The starting design is a 122-residue nanobody with no settled pose on its target, a DUF4168 domain-containing protein from unclassified Betaproteobacteria. All structures and effects on binding described here are computed, and none has been measured.

Target sequence, possibly one domain of the protein: MKPLLMALLLAVPLPPMAMDVQEAKDYLGQEYAHCANWFLIMREVAARSFPPGLDRNMAMAQQEELAQAAFERSAEATSRETALARAKASMESMKARMQNSLDNLPVIADEYAYPCKALMDSPEARLQFWLEQK

Starting nanobody: QVQLQESGGGLVQAGGSLRLSCAASGNIYVIIDMGWYRQAPGKEREFVASIGLFGDTSYADSVKGRFTISRDNAKNTVYLQMNSLKPEDTAVYYCAVLAWDSGGGRRISRYWGQGTQVTVSS

Folding the sequences together gives this model.
């Protein structure tokens, strides 16, 4: 191999790996679908954590609103059909990991609790994160 | 838009059984709780049974021990097995998707089916 060709290849910085916009939106849509399900699970946690009454009802409603908002963002990032299929498959997976019991919530909590809050609060930052991957 | 389609109603003798089905279709992501209500002529619509995301059930006192609610999440379908039917069970049975109203903190029926008639003859 010629020394000049080796030097030229070594002198050119490797371009940063970048994800195209549609692929980044696809990953974001999947994250939103998972978080929509996380908020539905948190609704069930609220139902068990509060005594019957207005405070319980309000806590459950808040989680339902977060779940609906996350699902809508998933659908905007991809499509309603894709978002629905992902949400259904993800819920089956999450319930299986918990062995269909909220007593096992800690099995998945670290994966979803803070990351889903961060995603809902700063969606632009998460989109930028994906655009910089690959 | 969610569509609920009930089936399985009909005429049955007292002591008999019926199985109602309710299939949900459309953009149905936030279907956490599904349930059954009924309305007899001249009466208000009343709660019968509900089932939650993890299979937790609730029943009206008048049907406990006779009715069993179940769901198939893969098909988005809920079932009401009605045994030991009485003339008092005669009503139009409605399937519903239930949610909580964040503004008022109350249980609401977000979507309703068209209803299926159940008639129990003595």

Residues are numbered sequentially along each chain, without an antibody numbering scheme. Every swap is in the nanobody, and each mutant is built on and compared with the reference, the best design so far.

## Positions 32 and 53

What happens with histidine in place of Ile32 in CDR1 and valine in place of Leu53 in CDR2?

The mutant ranks worse than the starting design. Neither has a reliable pose, so contacts cannot explain the drop.

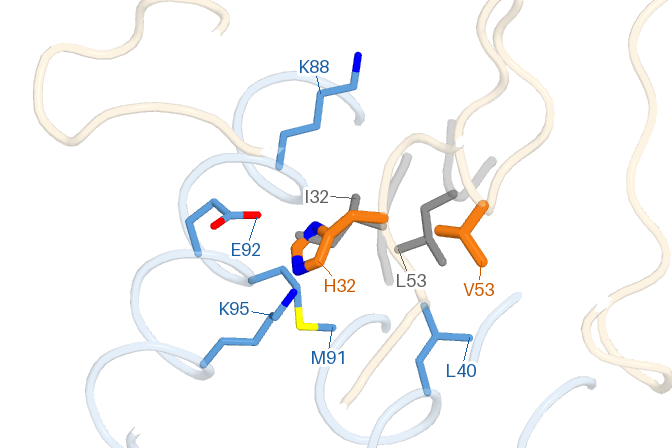
Histidine at 32 and valine at 53 are shown with target Leu40, Met91 and Lys95, the old binder overlaid on the new pose, with old side chains gray, new ones orange and target residues blue. Throughout, dashed lines are the polar contacts of just the one model drawn; a bond that most other predictions lack is treated as absent in the text.

## Position 53

How does phenylalanine in place of Leu53 fare?

It ranks worse. The aromatic ring adds bulk to CDR2, but the pose remains too uncertain to suggest a cause.

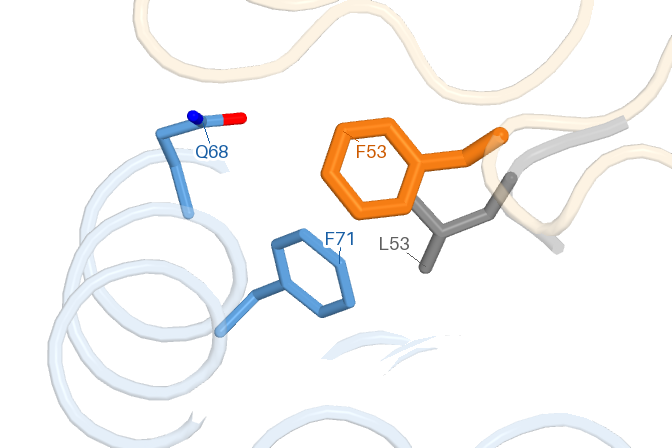
Phenylalanine at 53 is shown with target Gln68 and Phe71, the old binder overlaid on the new pose.

## Positions 32 and 33

What comes of phenylalanine in place of Ile32 and tyrosine in place of Asp33, both in CDR1?

This mutant ranks far better and becomes the reference, carrying both swaps forward. A defined pose emerges, with Phe32 against the target's Leu40 and Arg43, while Tyr33 makes no lasting contact. A flat, nonpolar ring plausibly suits leucine and the hydrocarbon stretch of arginine, but the swaps came together, so neither can take sole credit.

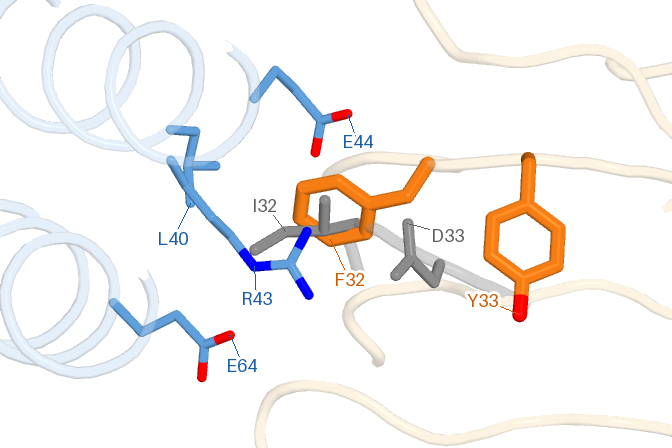
Phenylalanine at 32 and tyrosine at 33 are shown with target Leu40, Arg43, Glu44 and Glu64.

## Positions 30 and 32

What follows from isoleucine in place of Val30 and tyrosine in place of Phe32?

The ranking is far worse. In the reference, both CDR1 residues rest on the target's Leu40, and Phe32 also meets its Arg43; the mutant has no dependable pose. An extra methyl group or hydroxyl may crowd this patch, though either swap could be responsible.

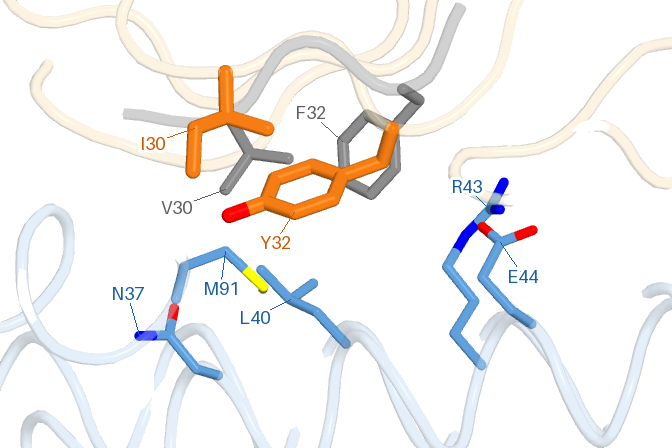
Isoleucine at 30 and tyrosine at 32 are shown with target Asn37, Leu40, Arg43 and Glu44.

## Positions 28 and 56

How does the design respond to valine in place of Ile28 and tryptophan in place of Asp56?

It ranks far worse. Ile28 in CDR1 had a backbone hydrogen bond to the target's Lys88, and Asp56 in CDR2 only grazed the target's Arg48. The pose is now uncertain. Valine keeps the backbone groups, so trading a small acid for a bulky ring is a possible cause, but the pairing leaves that open.

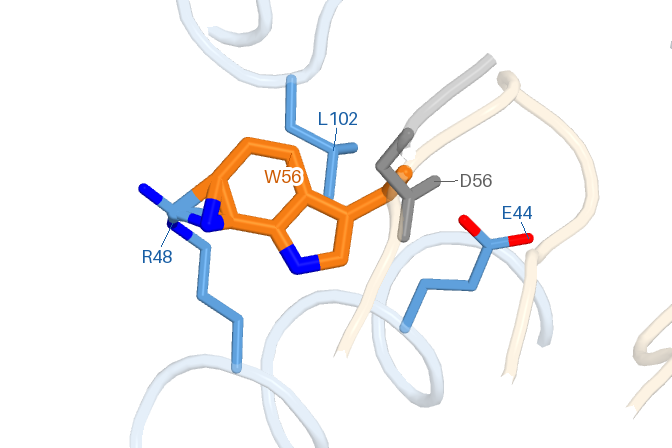
Tryptophan at 56 is shown with target Glu44, Arg48 and Leu102.

## Positions 32 and 100

Where do aspartate in place of Phe32 and arginine in place of Trp100 leave the design?

It ends up ranking far worse, without a clear pose. Phe32 lay against the target's Leu40 and Arg43, and Trp100 in CDR3 against its Leu40, Ala67 and Gln68. Charged groups are costly to bury and probably make poor substitutes for the rings around that leucine.

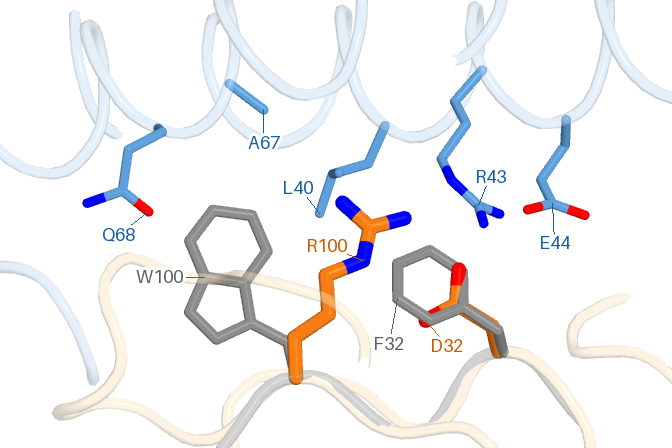
Aspartate at 32 and arginine at 100 are shown with target Leu40, Arg43, Ala67 and Gln68, the mutant overlaid on the earlier pose.

## Position 32

What is the effect of valine in place of Phe32?

This single swap ranks far worse. The ring's packing on the target's Leu40 and Arg43 gives way to an unresolved pose. Valine is also nonpolar, which suggests that size and shape matter here as well as hydrophobicity.

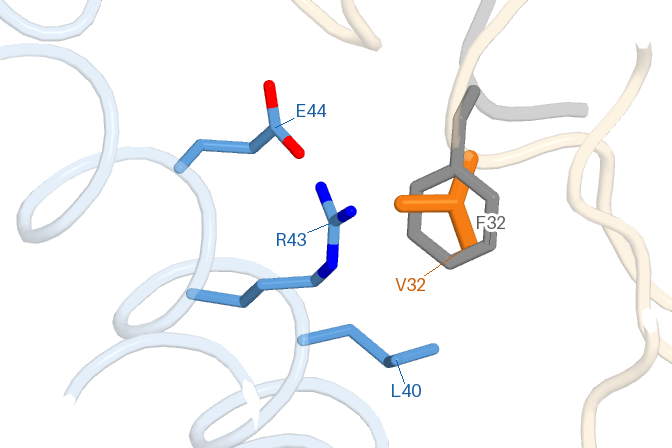
Valine at 32 is shown with target Leu40, Arg43 and Glu44.

## Position 107

How does lysine in place of Arg107 in CDR3 compare?

It ranks about the same, and the reference keeps arginine. Arg107 leans on the target's Gln68, whereas lysine retains the positive charge but finds no steady partner. That contact appears to contribute little.

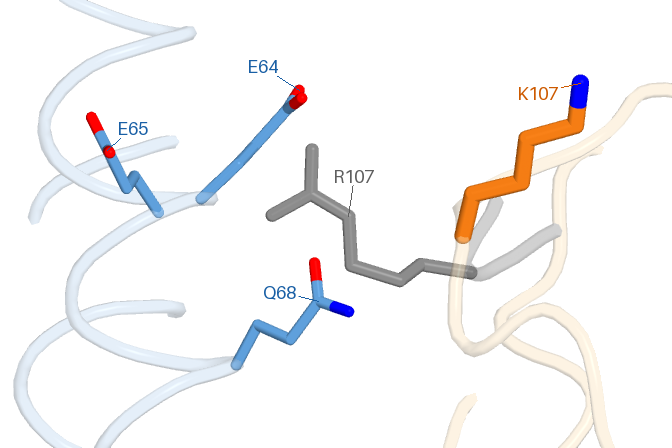
Lysine at 107 is shown with target Glu64, Glu65 and Gln68.

## Position 32, an acid

What does glutamate in place of Phe32 do?

The mutant ranks far worse. Packing on the target's Leu40 and Arg43 is exchanged for a salt bridge to that arginine, with the new negative charge close to the target's Glu44. Repulsion and the loss of nonpolar contact probably outweigh the bridge.

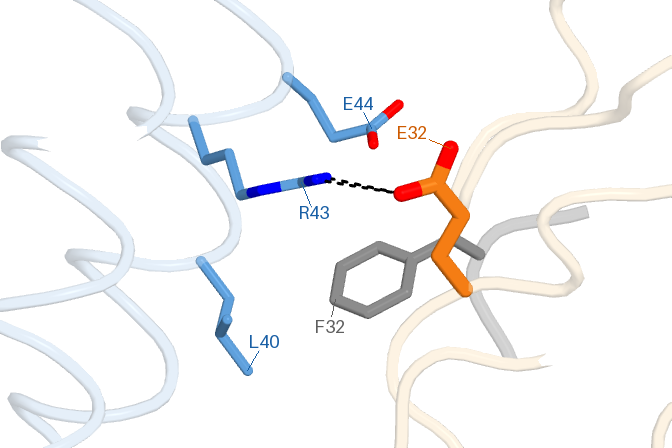
Glutamate at 32 is shown with target Leu40, Arg43 and Glu44.

## Position 100

How does glutamine in place of Trp100 turn out?

It ranks far worse. Tryptophan spread across the target's Leu40, Ala67 and Gln68, and with glutamine no firm pose remains. This swap isolates the position and suggests that the broad ring supplies packing that a slim, polar side chain cannot.

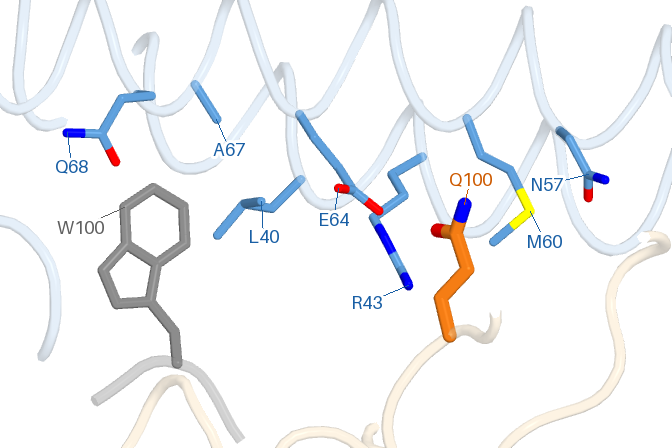
Glutamine at 100 is shown with target Leu40, Arg43, Ala67 and Gln68, the mutant overlaid on the earlier pose.

## Position 54

What results from tyrosine in place of Phe54 in CDR2?

The result ranks far worse, and the pose becomes uncertain. Phe54 nestles among the target's Ile41, Glu44, Lys95, Met98, Asn100, Ser101 and Leu102. Tyrosine adds only a hydroxyl, so this pocket may lack either the room or a hydrogen-bonding partner for it.

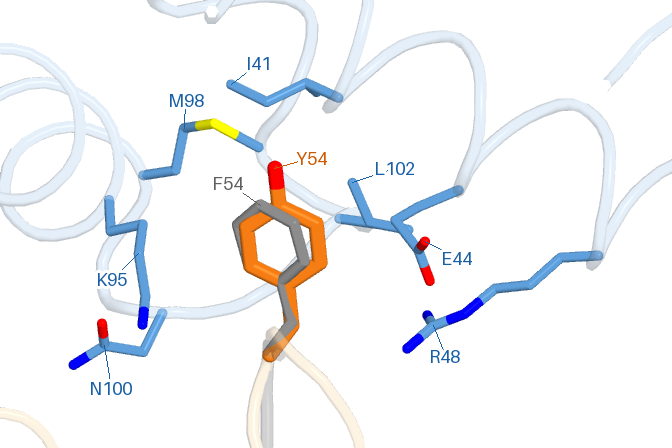
Tyrosine at 54 is shown with target Ile41, Glu44, Lys95, Met98 and Leu102, the mutant overlaid on the earlier pose.

## Positions 28 and 29

What about leucine in place of Ile28 and arginine in place of Tyr29?

Together they rank far worse and leave no reliable pose. In the reference, Ile28 has its backbone bond to the target's Lys88, while Tyr29 hydrogen-bonds to the target's Asn37 and packs against its Leu40, Phe71, Leu84 and Ala87. Arginine probably suits those nonpolar surroundings poorly, although leucine may share the blame.

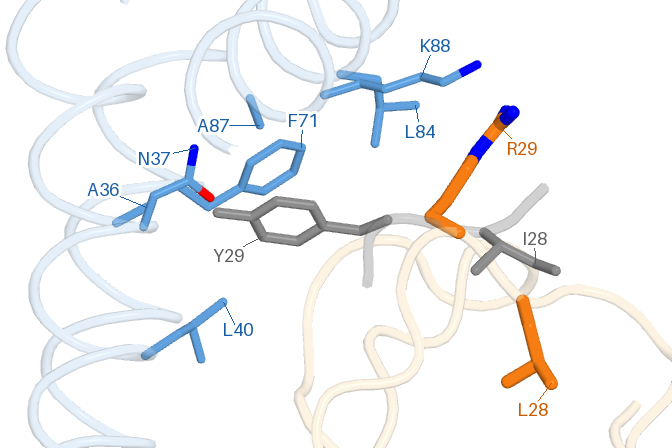
Leucine at 28 and arginine at 29 are shown with target Asn37, Leu40, Phe71, Leu84 and Lys88.

## Positions 28 and 29, smaller side chains

How do glycine in place of Ile28 and aspartate in place of Tyr29 perform?

The pair ranks far worse. Ile28's bond to the target's Lys88 and Tyr29's contacts around the target's Asn37 and Phe71 give way to an unsettled pose. Glycine may loosen the loop, and aspartate offers a charge where a ring fitted; their effects cannot be separated.

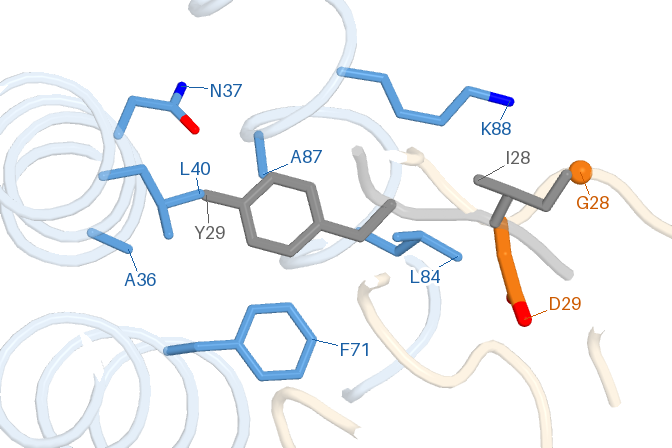
Glycine at 28 and aspartate at 29 are shown with target Asn37, Leu40, Phe71, Leu84 and Lys88.

## Position 98

What happens with aspartate in place of Leu98 in CDR3?

The mutant ranks better and is the new reference, so Asp98 is kept. Leucine only brushed the target's Arg43, and aspartate makes no steady contact. Elsewhere, Tyr29 gains packing on the target's Asn37, while Phe32 loses its packing on that arginine. An acid might be favorable near the arginine, but no salt bridge appears, and the contacts do not clearly explain the gain.

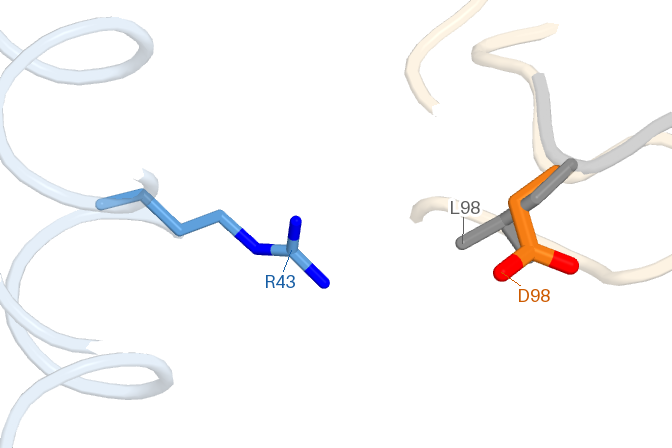
Aspartate at 98 is shown with target Arg43.

## Position 32, a base

How does arginine in place of Phe32 rank?

It ranks far worse. Instead of packing on the target's Leu40, the new side chain forms a salt bridge with the target's Glu44 and sits near the like charge of its Arg43. Tyr29 also loses its packing on the target's Asn37. This mirrors glutamate: either charge seems to attract one neighbor and repel the other.

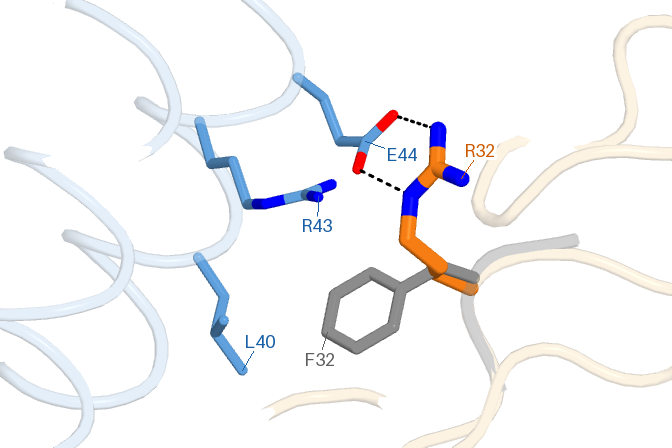
Arginine at 32 is shown with target Leu40, Arg43 and Glu44.

## Position 29

What comes of proline in place of Tyr29?

A far worse ranking follows, with no trustworthy pose. Tyrosine hydrogen-bonded to the target's Asn37 and packed on it and on the target's Leu40, Phe71, Leu84 and Ala87. Proline lacks both the reach and the hydroxyl, and it may also distort CDR1.

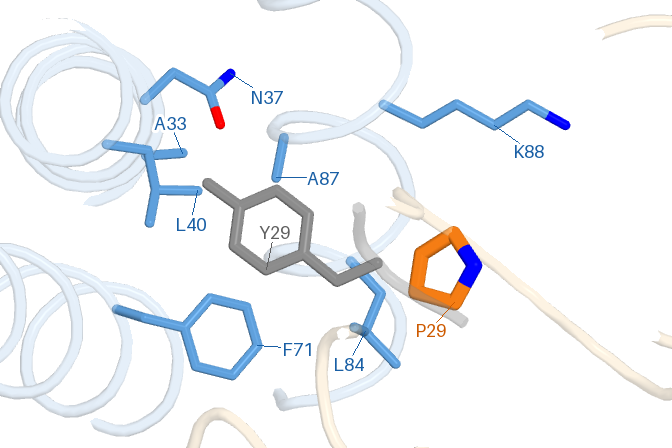
Proline at 29 is shown with target Asn37, Leu40, Phe71, Leu84 and Ala87.

## Position 29, an amide

How does the design fare with asparagine in place of Tyr29?

It ranks far worse, and the pose is again unclear. Asparagine can form hydrogen bonds, but it is probably too short and polar to bridge the target's Asn37 and the nonpolar patch around its Phe71 as tyrosine does.

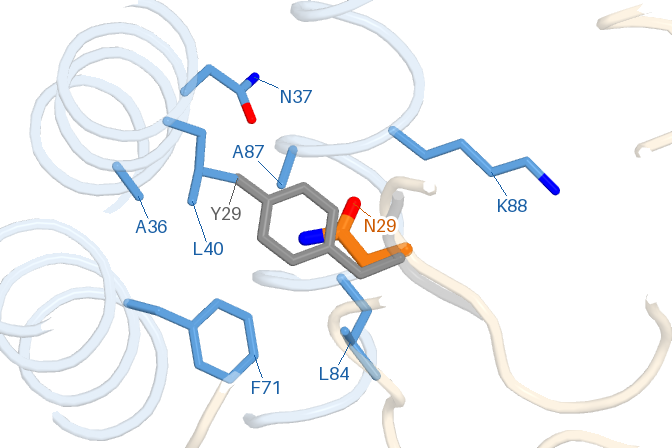
Asparagine at 29 is shown with target Asn37, Leu40, Phe71, Leu84 and Ala87.

## Positions 27 and 108

What follows from glycine in place of Asn27 in CDR1 and leucine in place of Ile108 in CDR3?

This mutant ranks far worse. Position 27 has no steady contact before or after. Ile108 packed on the target's Arg43 and Glu64 and made a backbone hydrogen bond to the latter, whereas leucine only skims them. Tyr29 also loses its packing on the target's Asn37. Isoleucine's branching may hold CDR3 in place, though an effect of glycine cannot be excluded.

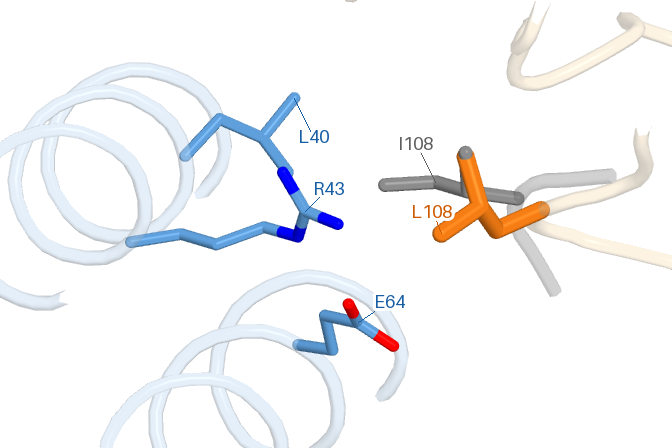
Leucine at 108 is shown with target Leu40, Arg43 and Glu64.

## What the target asks of a binder

The best design overall has phenylalanine in place of Ile32, tyrosine in place of Asp33 and aspartate in place of Leu98. It ranks far better than the start, and its interface is predicted with confidence.

Final nanobody: QVQLQESGGGLVQAGGSLRLSCAASGNIYVIFYMGWYRQAPGKEREFVASIGLFGDTSYADSVKGRFTISRDNAKNTVYLQMNSLKPEDTAVYYCAVDAWDSGGGRRISRYWGQGTQVTVSS

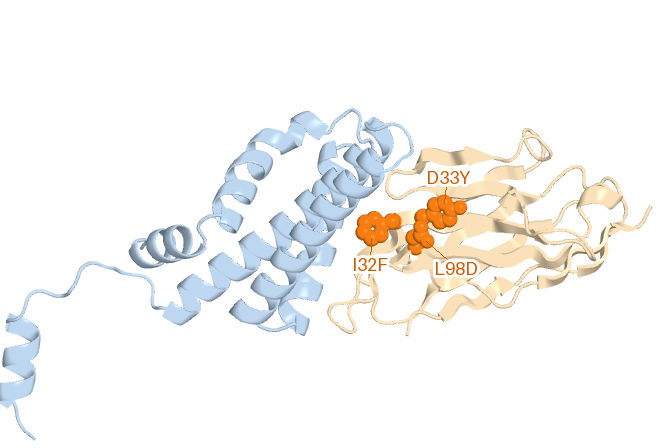
The final complex is shown with the target pale blue, the binder pale orange and the side chains that differ from the start as orange spheres.

The predictions favor aromatic side chains from all three CDRs on this largely helical site. Tyr29, Phe32 and Trp100 gather around the target's Leu40, with Tyr29 also hydrogen-bonding to its Asn37, and Trp100 reaching its Ala67, Gln68 and Phe71. Position 54 favors a phenyl ring without a hydroxyl, in the pocket by the target's Ile41, Met98 and Leu102.

Around this core, Leu53 and Ile108 add packing and backbone hydrogen bonds to the target's Lys95 and Glu64, respectively, and Ser102 rests on the target's Leu84. Aspartate is favored over leucine at binder position 98 despite making no steady contact, and position 107 accepts arginine or lysine.

The predictions argue against shrinking the key rings or replacing them with polar groups. They also disfavor either charge at position 32, where the target's Arg43 and Glu44 lie side by side and a salt bridge does not make up for the missing ring.